# Fitting a nanobody to a greasy patch with a charged rim

A binder gains from burying hydrophobic surface, but pays for every charge it strips of water without supplying a partner. This site on a sigma-70-like protein from the Terrabacteria group poses both problems at once, since its helices display greasy side chains beside glutamates and arginine.

Target sequence: MLDEAERRYRSGEILRLIAGDLGVSRQRLAERLRDRGVRLRGEQPSPEQVLEMCRRYEQGESLARVGAKVGFNASTVRTNLLRAGVALRDPHGRER

Starting nanobody: QVQLVESGGGVVQAGGSLRLSCAASGSTSSITFMAWYRQAPGNVRRLVAAINRNRGWTNYEDSVRGRFTISRDNAENTVSLQMNSLKPEDTAIYYCNVFNLRSRGGLYSDSWGQGTQVTVSS

Backbone model:
């Protein structure tokens, strides 16, 4: 059930709807998603999440893909990569 | 391939200090991020601190902020963790981790040390 809840949340559904379907409070669902490593919308990434963003981006994932995996939108990923000192790839993906 | 050698672990009284060191060797020129993780008994491995080798960026897990300091020596490819005001909950195996940037077309590399034990007695 939490795997499906996480997928629904990452796809953009609001916590209230998902929690209602599961029969739990929004706060309880939020706690369980946080325990699974899901960063809720409107929160700052944890230090570990920032480093994971860096790791995934350096493995070749796009900003959007990194965001989908770590639980943040692409603009939040971009901001945190830049703050961490990661050079972003050019718009066409070339790096030479 | 990057090889990591960790040192500085041991047993210390609560309130004491330890300095961990991790020396990287091998294909080190592309290493960009250096980090310390720890794993307490019965728990998952968690980030403690990270540093960008080439920038003034550091980041710390909340429970160690203000007590631990990560630092590096680029000439030696060494990352250190100064741990002050140690508490029993800091007891764990501490692991060094490094990874590189692929921005210049190199192969991605993500390397881990074997770990060093830190035990803080009350």
């Amino acid at each position: 059930m939490l795997d499906e809840a996480e997928r629904r949340y990452r796809s953009g559904e609001i916590l209230r709807l998902i929690a209602g379907d599961l029969g739990v409070s929004r706060q309880r669902l939020a706690e369980r998603l946080r325990d699974r490593g899901v960063r809720l919308r409107g929160e700052q990434p944890s230090p570990e999440q920032v480093l994971e963003m860096c790791r995934r981006y350096e493995q070749g994932e796009s900003l959007a893909r990194v965001g989908a995996k770590v639980g943040f939108n692409a603009s939040t990923v971009r901001t945190n990569l830049l703050r961490a000192g990661v050079a972003l790839r050019d718009p066409h993906g070339r790096e030479r | 391939q990057v090889q990591l050698v960790e040192s500085g672990g041991g047993v210390v009284q609560a309130g004491g200090s330890l300095r961990l060191s991790c020396a990287a060797s091998g294909s080190t020129s592309s290493i960009t991020f250096m980090a310390w993780y720890r794993q307490a008994p019965g728990n998952v491995r968690r980030l403690v601190a990270a540093i960008n080798r080439n920038r003034g960026w550091t980041n710390y897990e909340d429970s160690v902020r203000g007590r631990f300091t990560i630092s590096r020596d680029n000439a030696e490819n060494t990352v250190s963790l100064q741990m002050n005001s140690l508490k029993p909950e800091d007891t764990a195996i501490y692991y060094c981790n490094v990874f590189n940037l692929r921005s210049r077309g190199g192969l991605y590399s993500d390397s881990w040390g074997q770990g060093t034990q830190v035990t803080v007695s009350s």

Numbering runs sequentially along each chain, with no antibody scheme. All structures and binding effects here are predicted by computation, and none is measured.

On the target, Pro47, Val50, Leu51, Cys54, Ala84 and Val86 form the patch, bordered by Glu48, Arg55, Glu58, Gln59 and Arg83. Each round applies a script's edits to the best nanobody so far, called the reference. Edits come in pairs, so their individual effects have to be inferred.

## Round 1: Phe33 to Met, Asp110 to Glu

The binder's Phe33, in CDR1, covers target Leu51, Cys54, Ala84 and Val86, while its Asp110, in CDR3, forms a salt bridge with target Arg55. Does this variant retain less affinity than the reference?

No, it is predicted to retain about the same. Met33 reaches only Leu51, while Glu110 keeps the bridge and also leans on Arg55, perhaps offsetting the lost coverage. The starting design remains the reference.

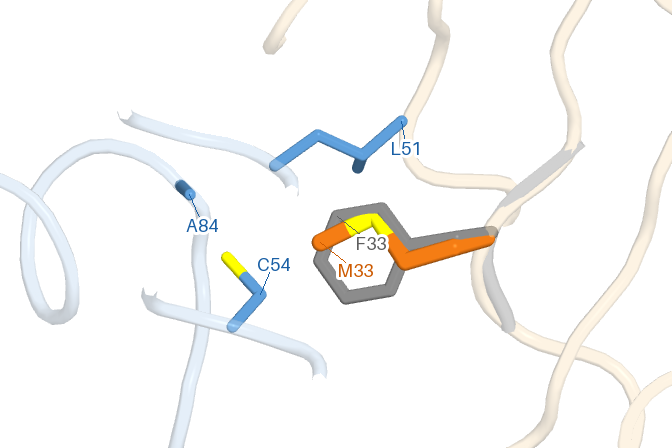
Phe33 to Met, with the old side chain gray, the new one orange, and target Leu51, Cys54 and Ala84 blue. The close-ups each come from a single predicted structure, whose polar contacts are dashed; the description keeps to bonds found in a majority of the models.

## Round 2: Ala35 to Lys, Tyr108 to Phe

Binder Ala35 grazes target Leu51, and Tyr108 in CDR3 rests on target Glu58 and Gln59. Do these edits hurt or help?

They hurt predicted binding badly, leaving no reliable pose, and are dropped. Lysine may force a long, charged chain against the greasy patch, though the missing tyrosine hydroxyl could also matter.

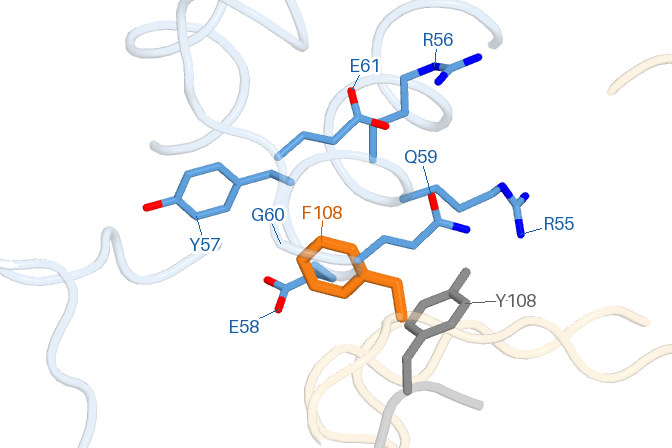
Tyr108 to Phe, with target Arg55 through Glu61.

## Round 3: Phe33 to Val, Arg55 to Tyr

Binder Phe33 spans the patch, and the binder's own Arg55, in CDR2, lies against target Gly85. Were the nanobody to carry these edits, how would it fare?

It is expected to fare far worse than the reference, which stays. The model cannot place the variant with confidence. Short, branched valine probably covers too little of the patch, but the CDR2 edit may share the blame.

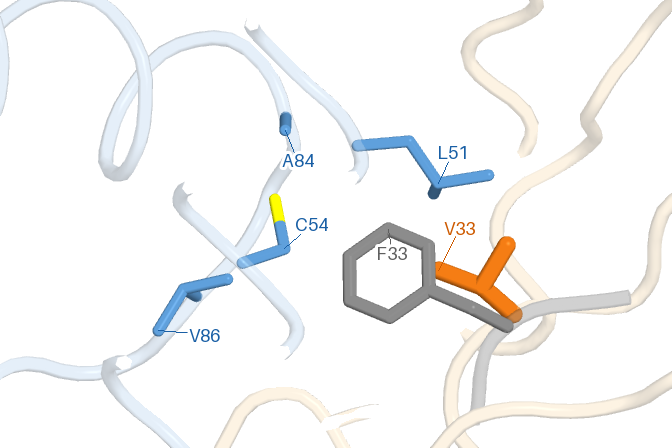
Phe33 to Val, with target Leu51, Cys54, Ala84 and Val86.

## Round 4: Asn52 to Leu, Arg102 to His

Binder Asn52, in CDR2, hydrogen-bonds to the backbone of target Ala84. Arg102, in CDR3, contacts target Glu58 and Gln59, making hydrogen bonds that involve backbone atoms. What do these edits do to binding?

They weaken it sharply in the prediction, and neither is kept. The pose is uncertain, but leucine's side chain cannot hydrogen-bond, and histidine lacks arginine's reach.

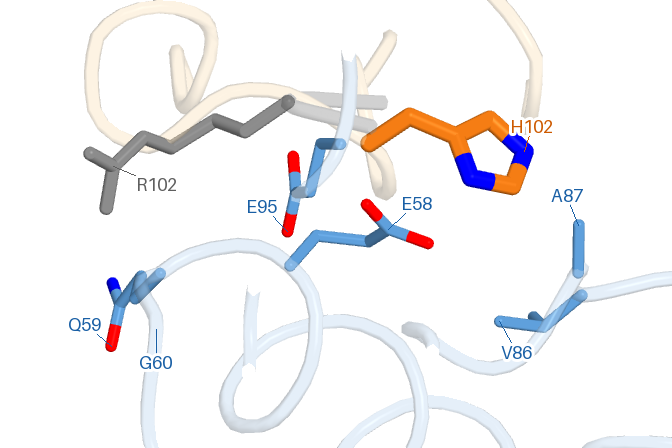
Arg102 to His, with target residues including Glu58, Gln59 and Glu95.

## Round 5: Phe33 to Leu, Ser103 to Arg

Binder Phe33 sits on target Leu51 and its neighbors, whereas Ser103 in CDR3 only brushes target Glu58. Does this variant hold less affinity?

Yes, far less is predicted, with no dependable pose, so the reference stands. Leucine is greasy but lacks the ring's broad face. Any attraction between the new arginine and Glu58 appears insufficient.

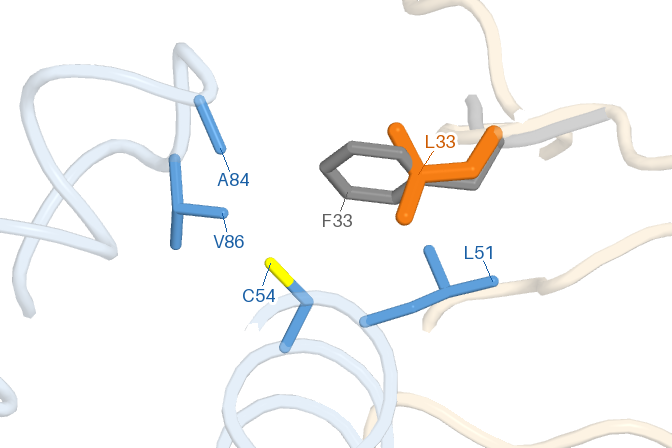
Phe33 to Leu, with target Leu51, Cys54, Ala84 and Val86.

## Round 6: Trp57 to Phe, Ser103 to Tyr

Binder Trp57, in CDR2, lies across target Val50, Arg83 and Ala84, and Ser103 skims target Glu58. Is this pair a help or a hindrance?

A hindrance to predicted binding, and it is discarded. No trustworthy pose emerges. A single ring may cover less than tryptophan's fused pair, or Tyr103 may crowd the rim.

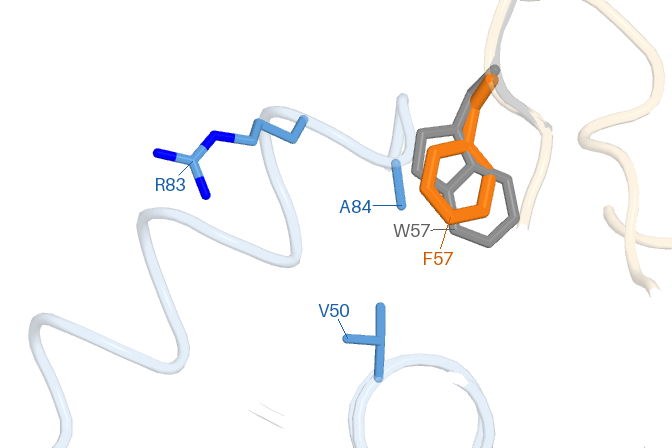
Trp57 to Phe, with target Val50, Arg83 and Ala84.

## Round 7: Leu101 to Tyr, Gly105 to Thr

In the binder's CDR3, Leu101 presses against target Glu58, and Gly105 has no lasting contact. How would a nanobody with both edits compare?

It is predicted to bind worse, so the reference is unchanged. With the pose unresolved, contacts offer no explanation. Tyrosine adds bulk, and threonine could restrict a loop shape that glycine allows.

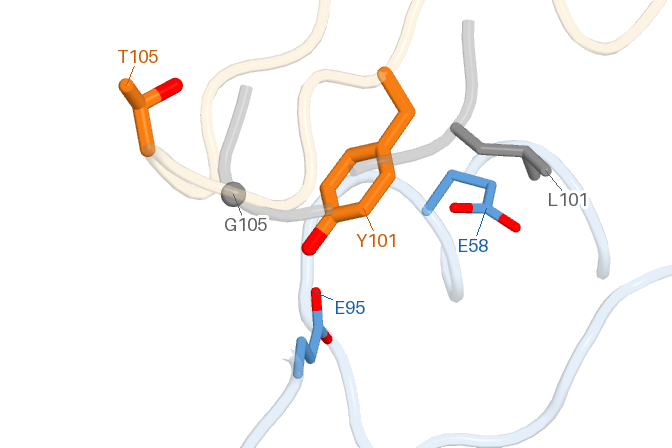
Leu101 to Tyr and Gly105 to Thr, with target Glu58 and Glu95.

## Round 8: Asn52 to Ile, Tyr108 to Met

Binder Asn52 bonds to the backbone of target Ala84, while Tyr108 covers target Glu58 and Gln59. What happens to binding?

Predicted binding falls steeply, no clear pose survives, and the pair is set aside. Like leucine before it, isoleucine would leave that backbone without its partner, a plausible common cause.

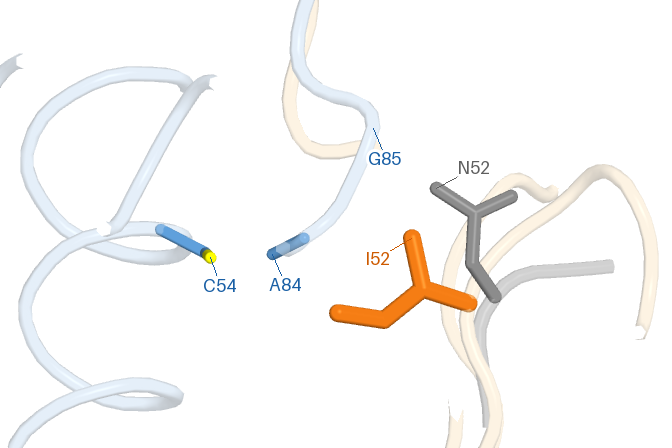
Asn52 to Ile, with target Cys54, Ala84 and Gly85.

## Round 9: Trp57 to Val, Phe99 to Asp

Binder Trp57 covers the target's Val50 side of the patch, and Phe99 in CDR3 meets target Leu51, Cys54 and Arg55. Is affinity lower with these edits?

Yes, much lower by prediction, with no credible pose, and neither carries forward. Two large hydrophobic surfaces vanish together, and aspartate probably pays heavily for shedding water beside Leu51.

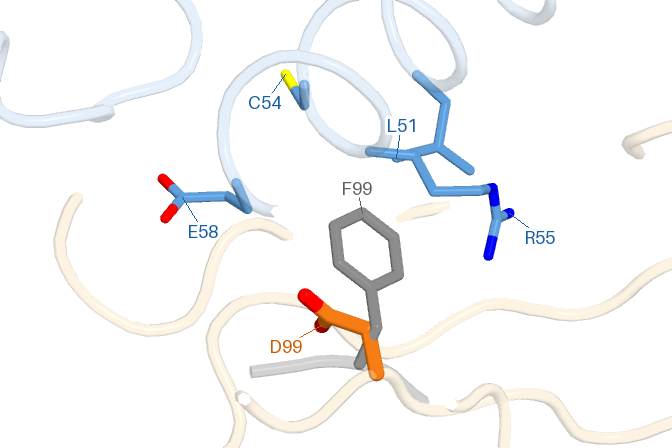
Phe99 to Asp, with target Leu51, Cys54, Arg55 and Glu58.

## Round 10: Phe33 to Asn, Gly105 to Ala

Binder Phe33 shields target Leu51, Cys54, Ala84 and Val86, while Gly105 makes no consistent contact. Do the edits help or hurt?

They hurt computed binding greatly and are rejected. The variant has no settled pose. A small polar amide seems a poor cover for this greasy surface, although losing glycine's flexibility may contribute.

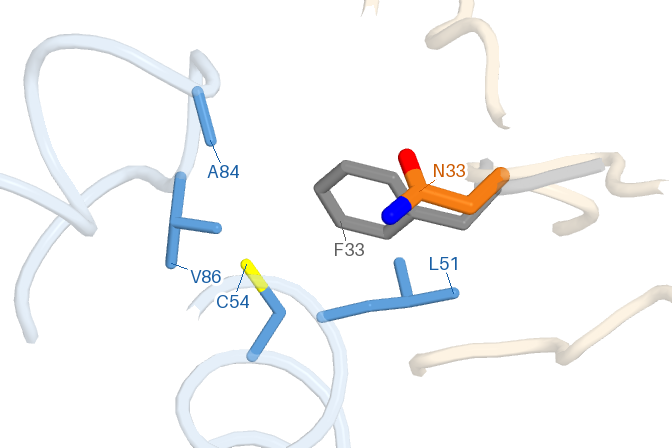
Phe33 to Asn, with target Leu51, Cys54, Ala84 and Val86.

## Round 11: Ala35 to Phe, Asn100 to Arg

Both binder residues make only glancing contact, Ala35 with target Leu51 and Asn100, in CDR3, with target Glu58. How would the nanobody fare with these larger side chains?

It is expected to do worse than the reference, which holds, and the placement is doubtful. Position 35 has now lost out with both lysine and phenylalanine, hinting at little room, though neither is tested alone.

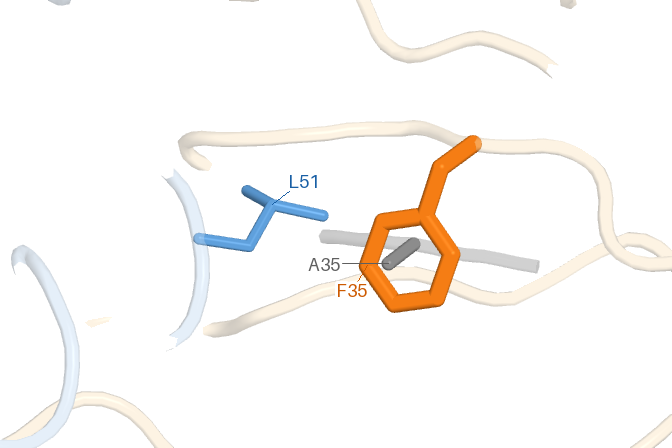
Ala35 to Phe, with target Leu51.

## Round 12: Trp57 to Tyr, Asp110 to Glu

Binder Trp57 rests on target Val50, Arg83 and Ala84, and Asp110 pairs with target Arg55. What does this combination do to binding?

It weakens predicted binding, gives no firm pose, and is not adopted. Since Glu110 appeared in round 1 without a net loss, suspicion falls on the smaller ring at 57.

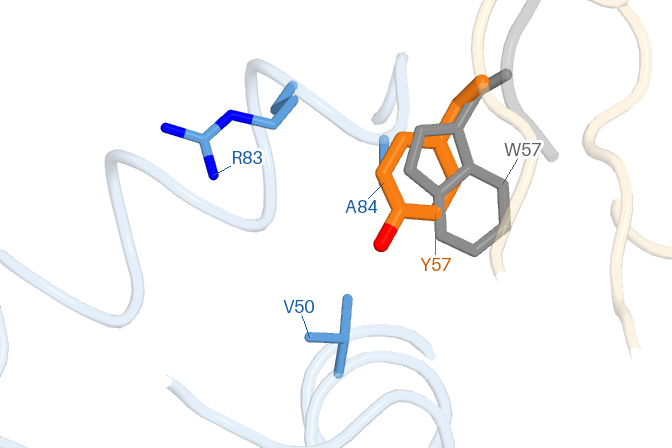
Trp57 to Tyr, with target Val50, Arg83 and Ala84.

## Round 13: Leu101 to Gln, Tyr108 to Asp

Binder Leu101 and Tyr108 both lean on target Glu58, with the tyrosine also reaching Gln59. Does this variant retain less affinity?

No, it is predicted to hold more, and becomes the reference. Gln101 stays against Glu58, Asp108 loses steady contact, and binder Thr32 in CDR1 now meets Glu58 with a hydrogen bond. Less greasy bulk around that carboxylate may let the loops settle better, but neither edit can be credited alone.

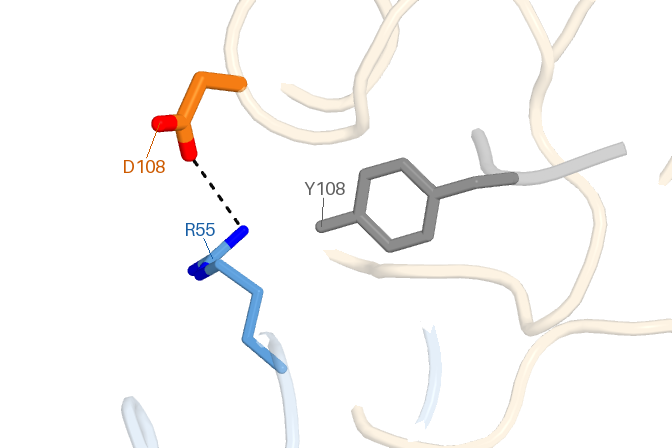
Tyr108 to Asp, with target Arg55.

## Round 14: Phe33 to Leu, Trp57 to Asp

Binder Phe33 and Trp57 cover adjoining parts of the patch, both touching target Ala84. Do these edits hurt or help the new reference?

They hurt severely in the model, which finds no convincing pose, and both are dropped. Shrinking one ring to leucine and swapping the other for a charge probably strips away much of the hydrophobic contact.

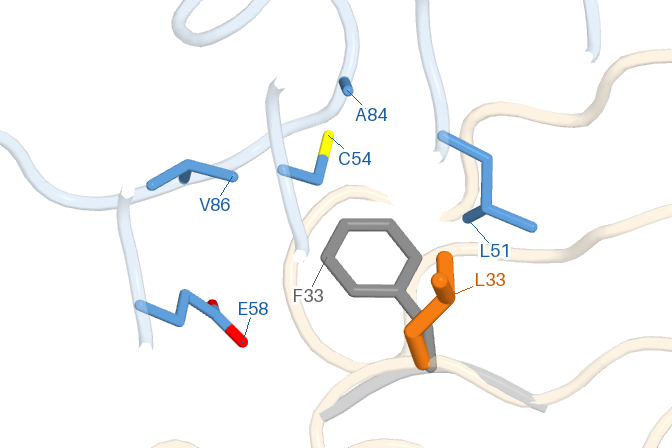
Phe33 to Leu, with target Leu51, Cys54, Glu58, Ala84 and Val86.

## Round 15: Phe99 to Tyr, Gln101 to Lys

In the reference, binder Phe99 touches target Leu51 and Arg55, and Gln101 lies on target Glu58. Were both changed, how would the binder do?

It is predicted to do worse, so the round 13 design stays. Tyr99 lies along Arg55 and hydrogen-bonds to its backbone and to Gln59, but leaves Leu51. Lys101 scarcely reaches Glu58. The new bonds may not repay the lost packing.

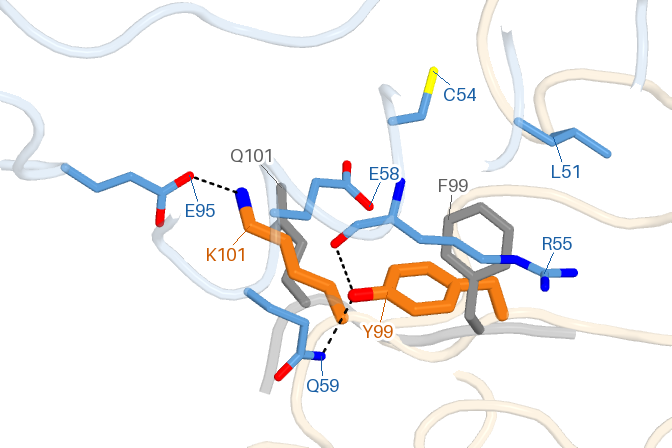
Phe99 to Tyr and Gln101 to Lys, with target residues including Leu51, Arg55, Glu58 and Gln59.

## Round 16: Gln101 to Lys, Asp110 to Glu

Binder Gln101 contacts target Glu58, while Asp110 no longer has a steady partner in the reference. What do these edits do to binding?

They strengthen predicted binding, and both enter the reference. Lys101 rests on Glu58 and forms a salt bridge with target Glu95, while the longer Glu110 restores the bridge to target Arg55. Charge pairing is the likely gain, which makes Tyr99 the stronger suspect in round 15.

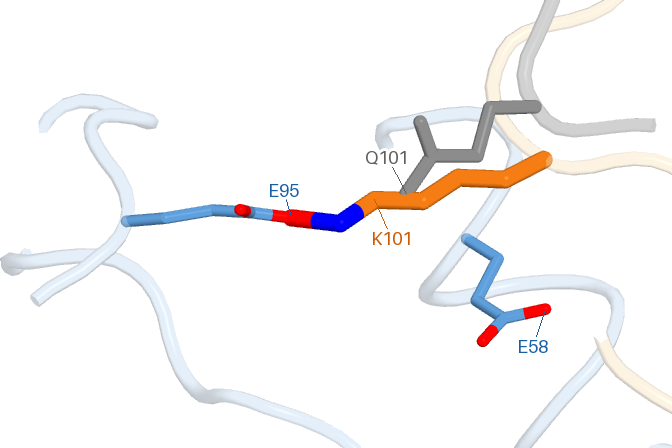
Gln101 to Lys, with target Glu58 and Glu95.

## Round 17: Ser30 to Gly, Phe99 to Leu

Binder Ser30, in CDR1, has no stable contact, and Phe99 now sits out on target Arg55, Glu58 and Gln59. Does this variant have less affinity?

No, more is predicted, and both edits are kept. Leu99 settles onto Leu51, Cys54 and Arg55, and binder Ser103 gains a backbone hydrogen bond to Gln59. Both salt bridges from round 16 disappear, so better hydrophobic fit may outweigh them. Gly30 makes no steady contact, but could act through loop shape.

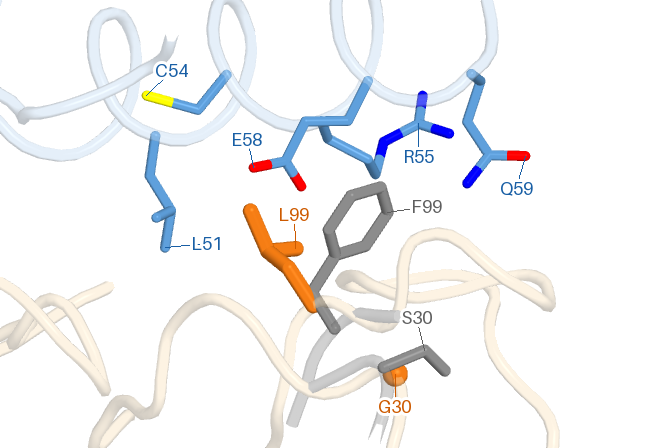
Phe99 to Leu and Ser30 to Gly, with target Leu51, Cys54, Arg55, Glu58 and Gln59.

## What this target wants

The round 17 design is the best overall, with a confidently modelled interface and far better predicted binding than the start. It carries Gly30, Leu99, Lys101, Asp108 and Glu110.

Final nanobody: QVQLVESGGGVVQAGGSLRLSCAASGSTSGITFMAWYRQAPGNVRRLVAAINRNRGWTNYEDSVRGRFTISRDNAENTVSLQMNSLKPEDTAIYYCNVLNKRSRGGLDSESWGQGTQVTVSS

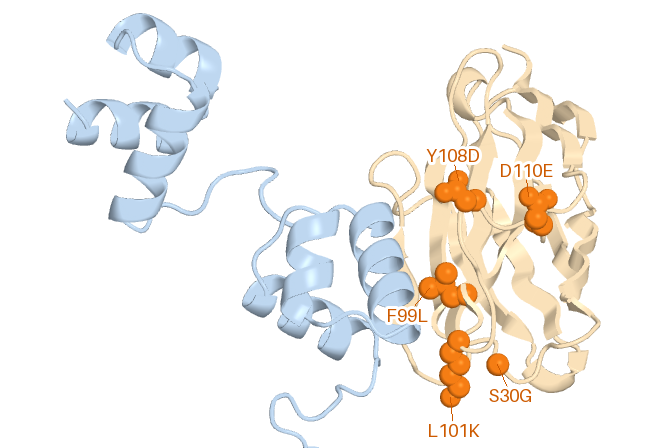
The final complex, with the target pale blue, the binder pale orange, and side chains that differ from the start as orange spheres.

The predictions favor a hydrophobic core. On the binder, Phe33 and Leu99 cover target Leu51 and Cys54, and Trp57 spans target Val50, Arg83 and Ala84. Binder Leu47, Ala50 and Asn59 extend the contact over target Pro47, Glu48 and Leu51.

Around that core, they favor neutral hydrogen bonds: binder Asn52 to the backbone of target Ala84, Thr32 to target Glu58, and backbone bonds from binder Leu47 and Ser103 to target Glu48 and Gln59. Polar or charged side chains suit binder positions 101, 108 and 110, though the final pose needs no salt bridge from them.

With the caution that every edit had a partner, the predictions argue against shrinking Trp57, putting short side chains at 33 (only long, flexible methionine keeps pace), making 52 greasy, enlarging 35, or placing a charge or hydroxyl at 99.